# Fitting a helical minibinder to a Mesorhizobium response regulator

A methionine lies on a helix of the target, a response regulator from Mesorhizobium, with hydrophobic side chains on one side of it and acidic ones on the other. A minibinder of 69 residues meets this surface with two helices. Every structure and every effect on binding described here is computed, not measured.

Target sequence: MGVEKQTVLVLEDEVLISMDVEEALIEAGFHVAALRSCVDAAAFLADHRPDAAVLDVRLTDGDCSAIARHLVDQGVPFVVHTGMISEGQDPVFLLGARVTKPAGATAIVDRVKALLTVA

Starting binder: QNELERDFEERARLLRRSYQEQLRRIREHFESEGDPEEEAEAIAWARRRYREVMERLRRRFRRRRRRAQ

Predicted structure:
Amino acid sequence: MGVEKQTVLVLEDEVLISMDVEEALIEAGFHVAALRSCVDAAAFLADHRPDAAVLDVRLTDGDCSAIARHLVDQGVPFVVHTGMISEGQDPVFLLGARVTKPAGATAIVDRVKALLTVA
Amino acid sequence: QNELERDFEERARLLRRSYQEQLRRIREHFESEGDPEEEAEAIAWARRRYREVMERLRRRFRRRRRRAQ
């Protein structure tokens, strides 16, 4: 496994959701940097470039649009869980009014794999 | 090994707490919107998520424990 695992940044402050995504990505063979604030994400990105990211638009410490901009500038593809960013990435909604959503971690893992597949 | 067990227990505790918080949010949302069948489905979905994450967490803990031996 070693040095060839791709790294996925997961930026999500809801623990159930974050752990769902993190554990599913680990089982799929990814290394995961799971962070819960924009400040922590900015610190991580100052020293690292992940291969992909899964973002929540709104975290405890505010809107992480600066993080998304940094990822774009670095050419890092990402999935957006929530919010208003719709161009080419349609985050599969928040937990909310609807139930039995297909937006479990499997859907996110599949989307991350698609982003990382050049073929 | 004690570190691996503490990590598992901490993550399991955080997961349980977050699951309980999700249940509260679901009930609160449907109090104002009123569809009890949709509420039941949302609760069942959250419960399945919790169970699946816990199972993955246990699998990973067992895998890490075996490697540490």
């Amino acid at each position: 496994m070693g040095v060839e695992k791709q790294t996925v940044l997961v930026l999500e402050d809801e623990v159930l959701i974050s752990m769902d995504v993190e554990e599913a990505l680990i089982e799929a063979g990814f290394h995961v940097a799971a962070l819960r604030s924009c400040v922590d994400a900015a610190a991580f990105l100052a020293d690292h470039r992940p291969d992909a990211a899964v973002l929540d638009v709104r975290l405890t410490d505010g809107d992480c649009s600066a993080i998304a901009r940094h990822l774009v500038d670095q050419g890092v593809p990402f999935v957006v869980h929530t919010g208003m960013i719709s161009e080419g990435q349609d985050p599969v909604f928040l937990l909310g009014a609807r139930v039995t959503k297909p937006a479990g971690a499997t859907a996110i893992v599949d989307r991350v794999k698609a982003l990382l597949t050049v073929a | 090994q004690n570190e691996l067990e503490r990590d598992f227990e901490e993550r399991a505790r955080l997961l349980r707490r977050s699951y309980q918080e999700q249940l509260r949010r679901i009930r609160e949302h449907f109090e104002s919107e009123g569809d009890p069948e949709e509420e039941a489905e949302a609760i069942a979905w959250a419960r399945r998520r919790y169970r699946e994450v816990m199972e993955r967490l246990r699998r990973r803990f067992r895998r890490r424990r075996r490697r540490a031996q």

The methionine is target Met19. Substitutions are always in the binder, and each variant is compared with its parent, the best design up to that point.

## 1. S18L

Binder Ser18, on helix 1, rests against target Val15 and Leu16 and hydrogen bonds to the latter's backbone. With S18L, predicted binding is unaffected, and the parent is kept. The pose shifts, bringing the leucine against target Val15 and Met19. Binder Leu14 also reaches that methionine, while the salt bridge from binder Arg25 to target Glu14 is among the contacts lost. The gains and losses may roughly cancel.

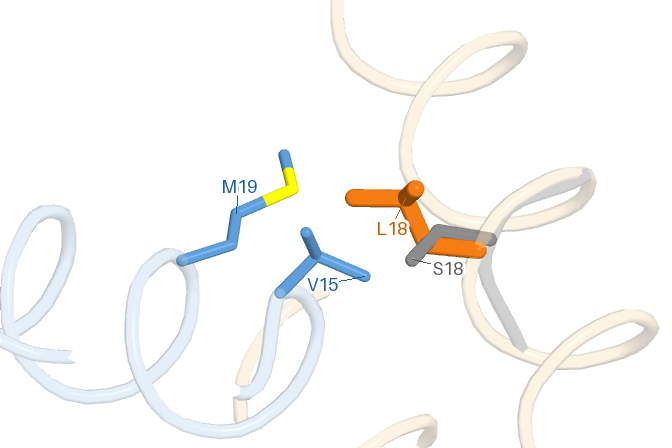
S18L near target Val15 and Met19, with the old binder laid onto the new pose, the old side chain gray, the new one orange and target residues blue. Each close-up shows one of several predicted models, with close polar atoms joined by dashes; some don't hold up in repeat predictions, and the text doesn't count them.

## 2. A42Y

Binder Ala42, on helix 2, has no lasting contact with the target. The call for A42Y is that predicted binding is sharply down. The variant cannot be placed reliably on the target, so there are no contacts to explain the loss. Perhaps the ring needs more room than this position offers.

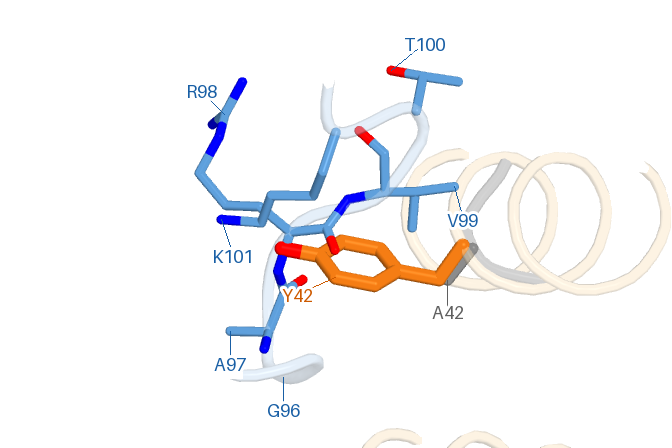
A42Y laid onto the parent's pose, beside target residues Gly96 through Lys101.

## 3. R56Y

Binder Arg56, on helix 2, lies along target Glu23, Ala24 and Glu27, forming a salt bridge with Glu27. When R56Y enters the parent, modelled binding declines steeply. No dependable pose emerges. Arginine offers a flexible stem for packing and a positive tip for pairing, and a rigid, neutral ring probably cannot do both jobs on this acidic patch.

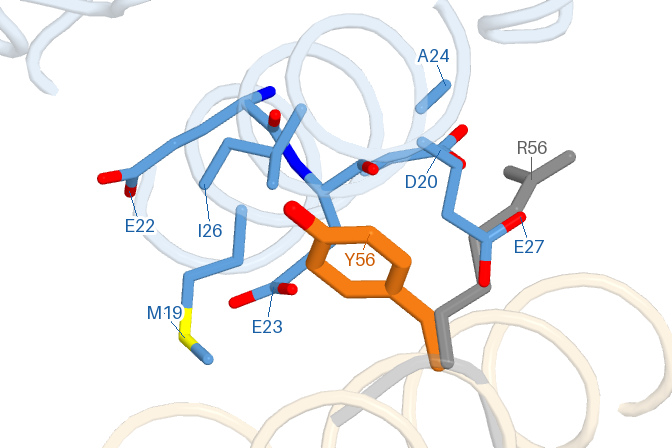
R56Y laid onto the parent's pose, with target residues including Glu23, Ala24 and Glu27.

## 4. R25N

Binder Arg25, on helix 1, makes a salt bridge with target Glu14. The R25N variant is expected to bind less avidly than the parent, and its placement is uncertain. Asparagine is short and uncharged, so it likely leaves the glutamate without a partner.

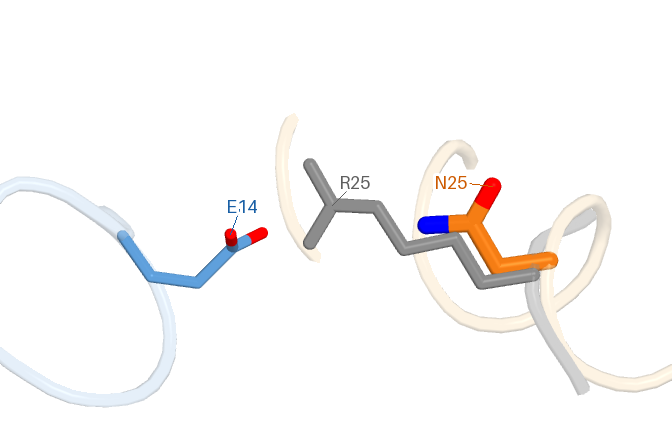
R25N laid onto the parent's pose, near target Glu14.

## 5. R11D, L15V and E39K

On helix 1, binder Arg11 touches target Met19 and pairs with target Glu22 and Glu23, while binder Leu15 covers target Leu16 and Met19. Binder Glu39, on helix 2, makes no regular contact. With R11D, L15V and E39K together, the predicted interaction is severely undermined, and no clear pose remains. An aspartate facing glutamates is the natural suspect, since it turns attraction into repulsion, but the three effects cannot be separated.

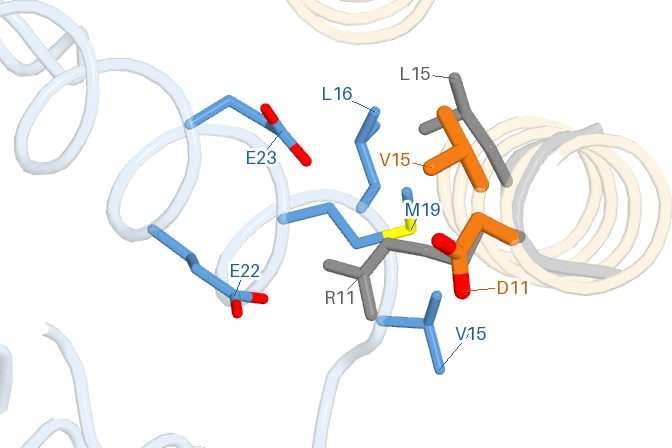
R11D and L15V laid onto the parent's pose, with target Val15, Leu16, Met19, Glu22 and Glu23.

## 6. W45E

Binder Trp45, on helix 2, leans on target Lys101. In the case of W45E, predicted binding suffers, and the binder finds no well-defined position. A glutamate might seem a good partner for lysine, but any attraction apparently fails to replace the broad packing surface of the indole ring.

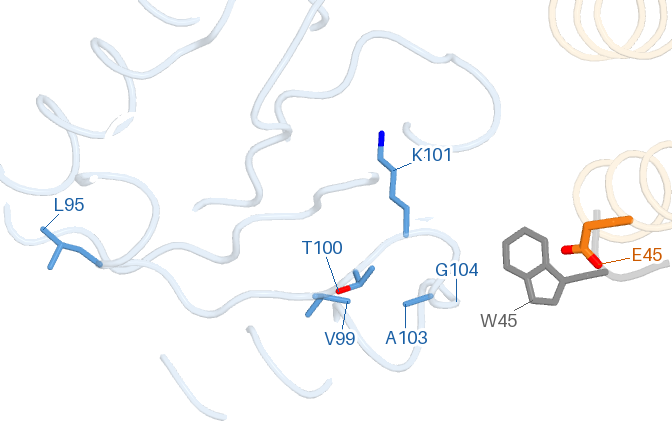
W45E with target residues including Val99, Thr100 and Lys101.

## 7. R25K

The parent is still the starting design, with binder Arg25 paired to target Glu14. The prediction for R25K is that binding is up by a large margin, and this variant becomes the parent.

Lysine keeps the salt bridge. Elsewhere, binder Leu14 gains contact with target Val15 and Met19. Binder Leu15 leaves target Leu16, binder Leu57 leaves target Met19, and binder Ser18 loses its hydrogen bond. Taken with R25N, this suggests that positive charge matters here and that lysine's shorter reach may let the helices settle better. The contacts alone do not explain the size of the gain.

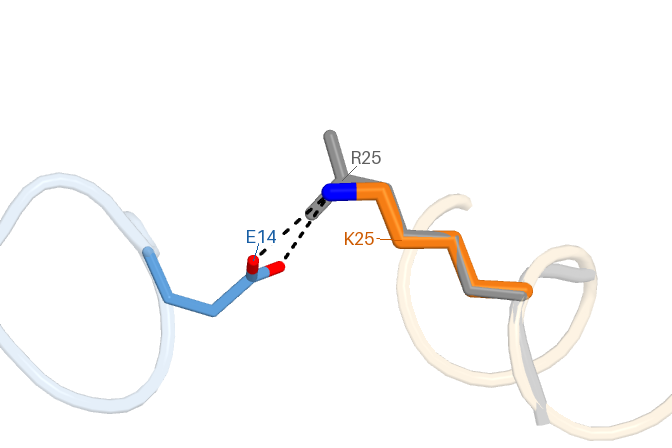
R25K beside target Glu14, with the old binder laid onto the new pose.

## 8. S18A, E31A and L57I

On helix 1, binder Ser18 touches target Val15 and Leu16, and binder Glu31 has no stable contact. Binder Leu57, on helix 2, now rests on target Glu23. When S18A, E31A and L57I are introduced, computed binding improves, and all three are carried forward.

Each position keeps the contacts it had. Alanine favors helices and may suit a hydrophobic patch better than a serine that has lost its hydrogen bond, although no single substitution can be given the credit.

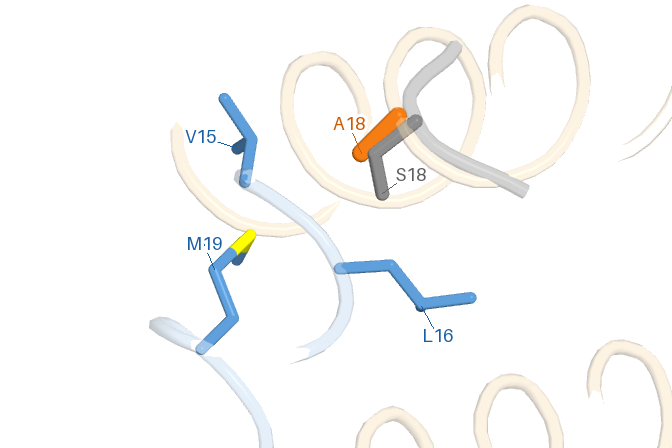
S18A with target Val15, Leu16 and Met19.

## 9. Y50F

Binder Tyr50, on helix 2, only grazes target Leu16. The Y50F variant is predicted to bind much as the parent does and is not adopted. Phenylalanine makes the same glancing contact, which suggests that the hydroxyl contributes little.

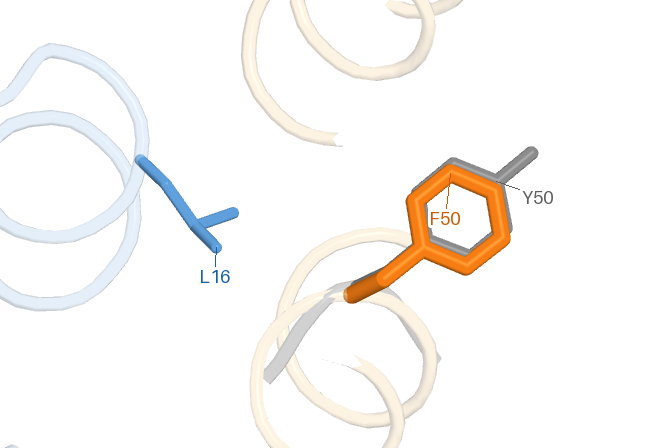
Y50F beside target Leu16.

## 10. W45L, R49Y and R59N

All three positions lie on helix 2. In this parent, binder Trp45 sits against target Ile17 and Pro102. Binder Arg49 touches target Leu16 and pairs with target Asp20, and binder Arg59 pairs with target Glu27. With W45L, R49Y and R59N, the modelled interaction is weakened.

The leucine reaches only target Pro102, the tyrosine spreads over target Leu16, Ile17 and Asp20 without a salt bridge, and the asparagine has no steady partner. Binder Lys25 also loses its bridge to target Glu14. New contacts from binder Tyr19 to target Leu16 and from binder Arg56 to target Asp20 apparently do not repay the lost charge pairs and ring packing, though each substitution's share is unknown.

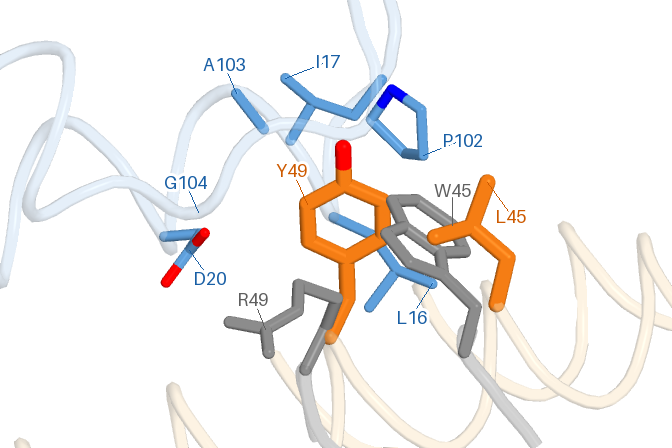
R49Y and W45L with target residues including Leu16, Ile17, Asp20 and Pro102.

## 11. Q22A

Binder Gln22, on helix 1, lies against target Leu16. As for Q22A, predicted binding is essentially unchanged, so glutamine stays. Alanine still reaches the leucine, implying that the part of the side chain nearest the backbone is enough for this contact.

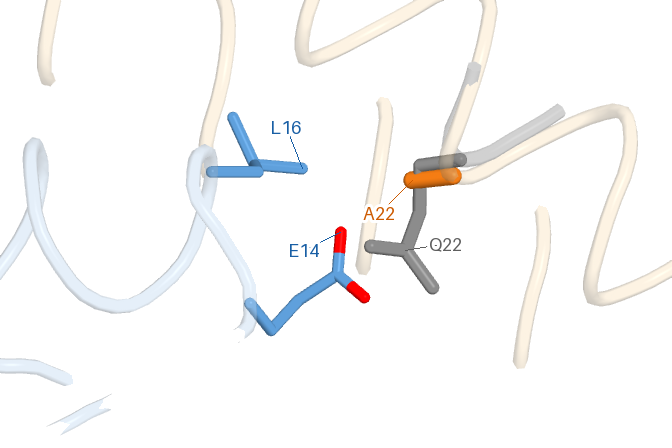
Q22A with target Glu14 and Leu16.

## 12. E9R

Binder Glu9, on helix 1, makes no persistent contact with the target. The call for E9R is that computed binding is flat, and the parent stands. Arginine finds no partner either. Even against an acidic site, extra positive charge seems to offer little when it is out of reach.

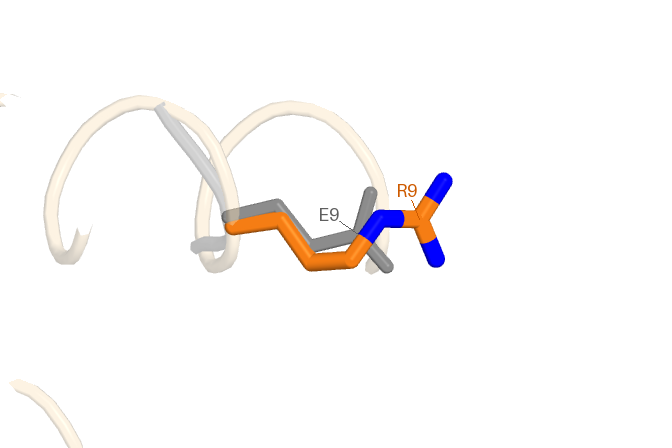
E9R, with no target residue close enough to be drawn.

## 13. V53N

Binder Val53, on helix 2, nestles against target Met19 and Asp20. When V53N is introduced, predicted binding falls steeply. Asparagine touches target Met19 and Glu23 and hydrogen bonds to the methionine's backbone, and binder Glu52 no longer sits near the like charge of target Asp20.

These changes sound favorable, which shows how contacts can mislead. A polar amide must shed water to enter an interface, and one hydrogen bond probably cannot cover that cost along with the loss of valine's hydrophobic surface.

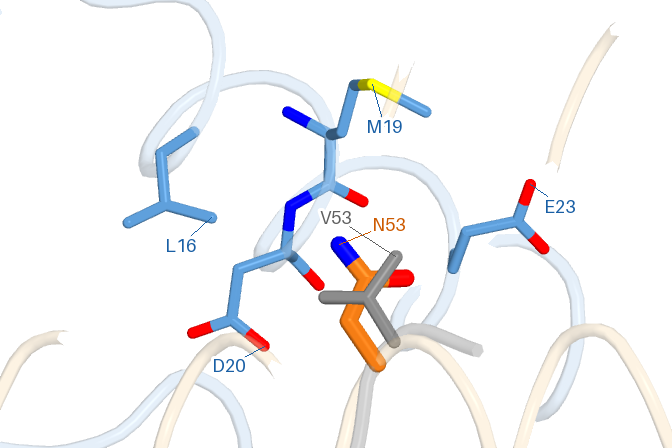
V53N with target Leu16, Met19, Asp20 and Glu23.

## 14. A46L

Binder Ala46, on helix 2, just brushes target Leu16. The A46L variant is expected to bind less tightly than the parent. The new side chain does press on target Leu16, as does binder Leu15, but binder Gln22 loses that contact and binder Trp45 loses target Ile17. The added bulk seems to make its own contact at its neighbors' expense.

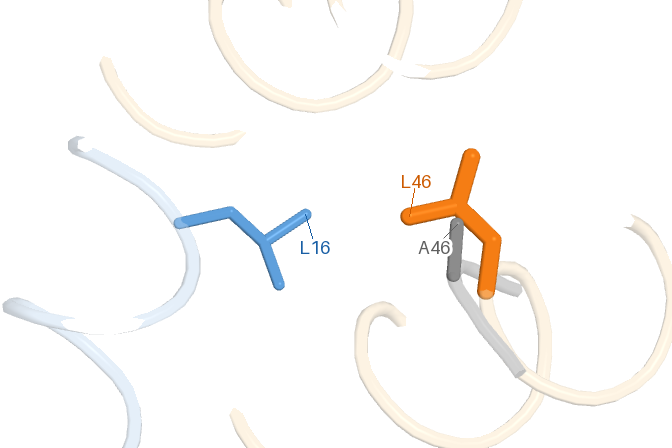
A46L beside target Leu16.

## 15. F8Y

Binder Phe8, on helix 1, does not engage the target consistently. Under F8Y, the predicted interaction is undisturbed, and the parent is retained. Tyrosine also stays clear of the target, so its hydroxyl presumably has nothing there to act on.

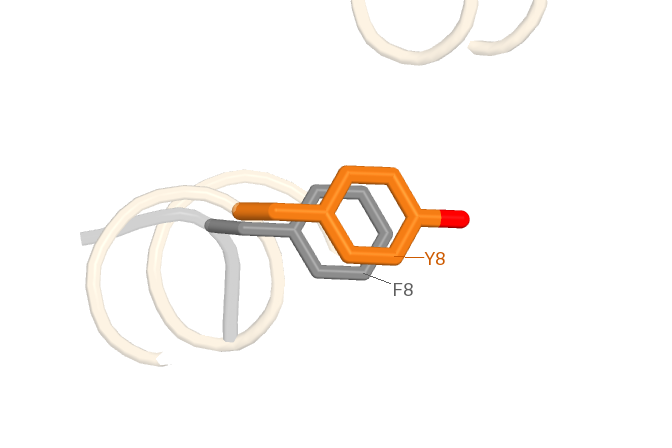
F8Y, with no target residue near enough to show.

## 16. Q1S, L15G and I57L

Binder Gln1, in the terminal loop, has no settled contact, while binder Leu15 touches target Met19 and binder Ile57 touches target Glu23. With Q1S, L15G and I57L, modelled binding is about the same, and none is kept.

The serine remains free, the glycine scarcely reaches target Met19, and the leucine keeps the contact with target Glu23. Binder Glu52 is no longer close to target Asp20. Unless opposing effects cancel, this parent depends little on its Leu15 side chain and accepts either isomer at position 57.

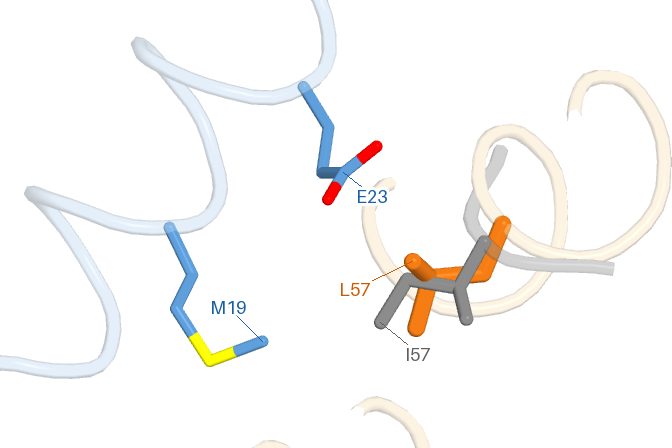
I57L with target Met19 and Glu23.

## 17. W45M, I57H and R60Y

Along helix 2, binder Trp45 meets target Ile17 and Pro102, and binder Ile57 meets target Glu23. Binder Arg60 pairs with that glutamate and rests on target Ile26. The prediction for W45M, I57H and R60Y is that binding is far down, with no trustworthy pose. Losing the indole, an aliphatic contact or the salt bridge could each contribute, and this variant does not distinguish among them.

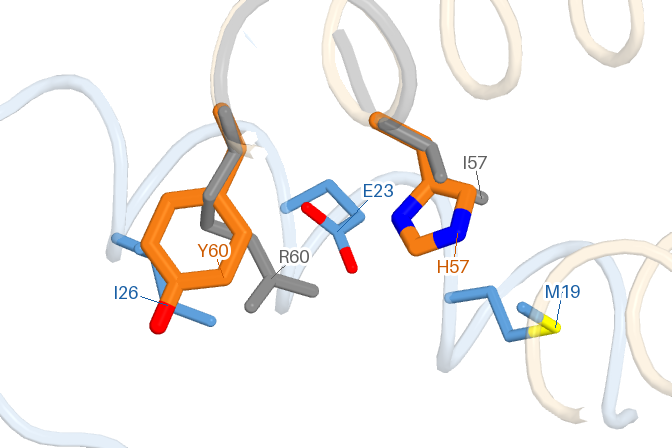
R60Y and I57H laid onto the parent's pose, with target Met19, Glu23 and Ile26.

## 18. Q22F

Binder Gln22, on helix 1, contacts target Leu16. The Q22F variant is predicted to bind about as well as the parent and is not taken forward. The ring touches both target Glu14 and Leu16, and binder Val53 gains target Glu23. Since alanine also makes little difference, this position appears tolerant of side chain size.

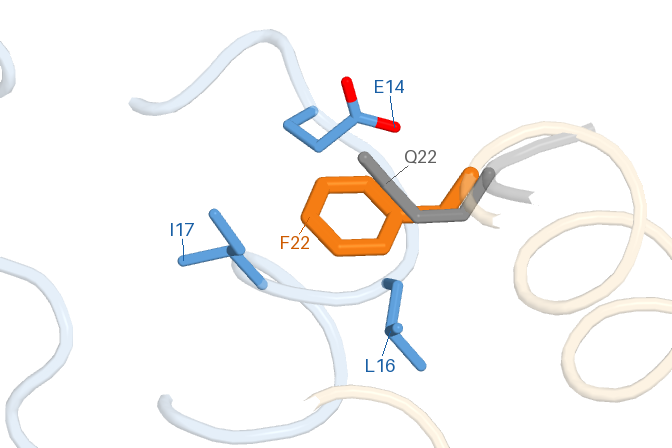
Q22F with target Glu14, Leu16 and Ile17.

## The resulting design

The best design carries S18A, R25K, E31A and L57I. It is predicted to bind far better than the starting design, and its interface is modelled with confidence.

Final binder: QNELERDFEERARLLRRAYQEQLRKIREHFASEGDPEEEAEAIAWARRRYREVMERIRRRFRRRRRRAQ

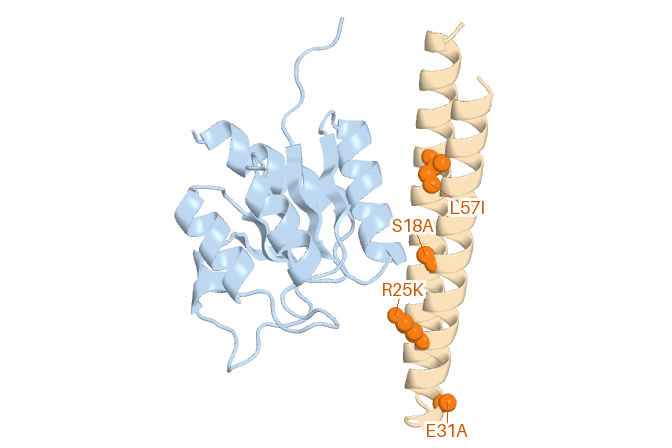
The whole final complex, with the target pale blue, the binder pale orange and side chains that differ from the start as orange spheres.

## What this target wants from a binder

The predictions favor long, positive side chains placed within reach of the target's acids. Binder Lys25 pairs with target Glu14, where lysine does much better than arginine, and binder Arg56 pairs with target Glu27. Single substitutions support both choices. Binder Arg11 serves target Glu22 and Glu23, and binder Arg49, Arg59 and Arg60 serve target Asp20, Glu27 and Glu23 respectively, though these arginines are tested only in combinations.

Among the charges, the predictions favor nonpolar packing: binder Val53 on target Met19, the large ring of binder Trp45 on target Ile17 and Pro102, and binder Leu14 and Ala18 around target Val15. Binder positions 8, 9, 22 and 50 tolerate the substitutions tried, with no predicted gain.

The changes to avoid in the binder are a polar amide at 53, added bulk at 42 or 46, loss of the ring at 45, and neutral side chains at 25 or 56. An acid at 11 is probably also unfavorable. In these predictions, an extra contact counts for less than a side chain whose size, charge and polarity suit the surface it faces.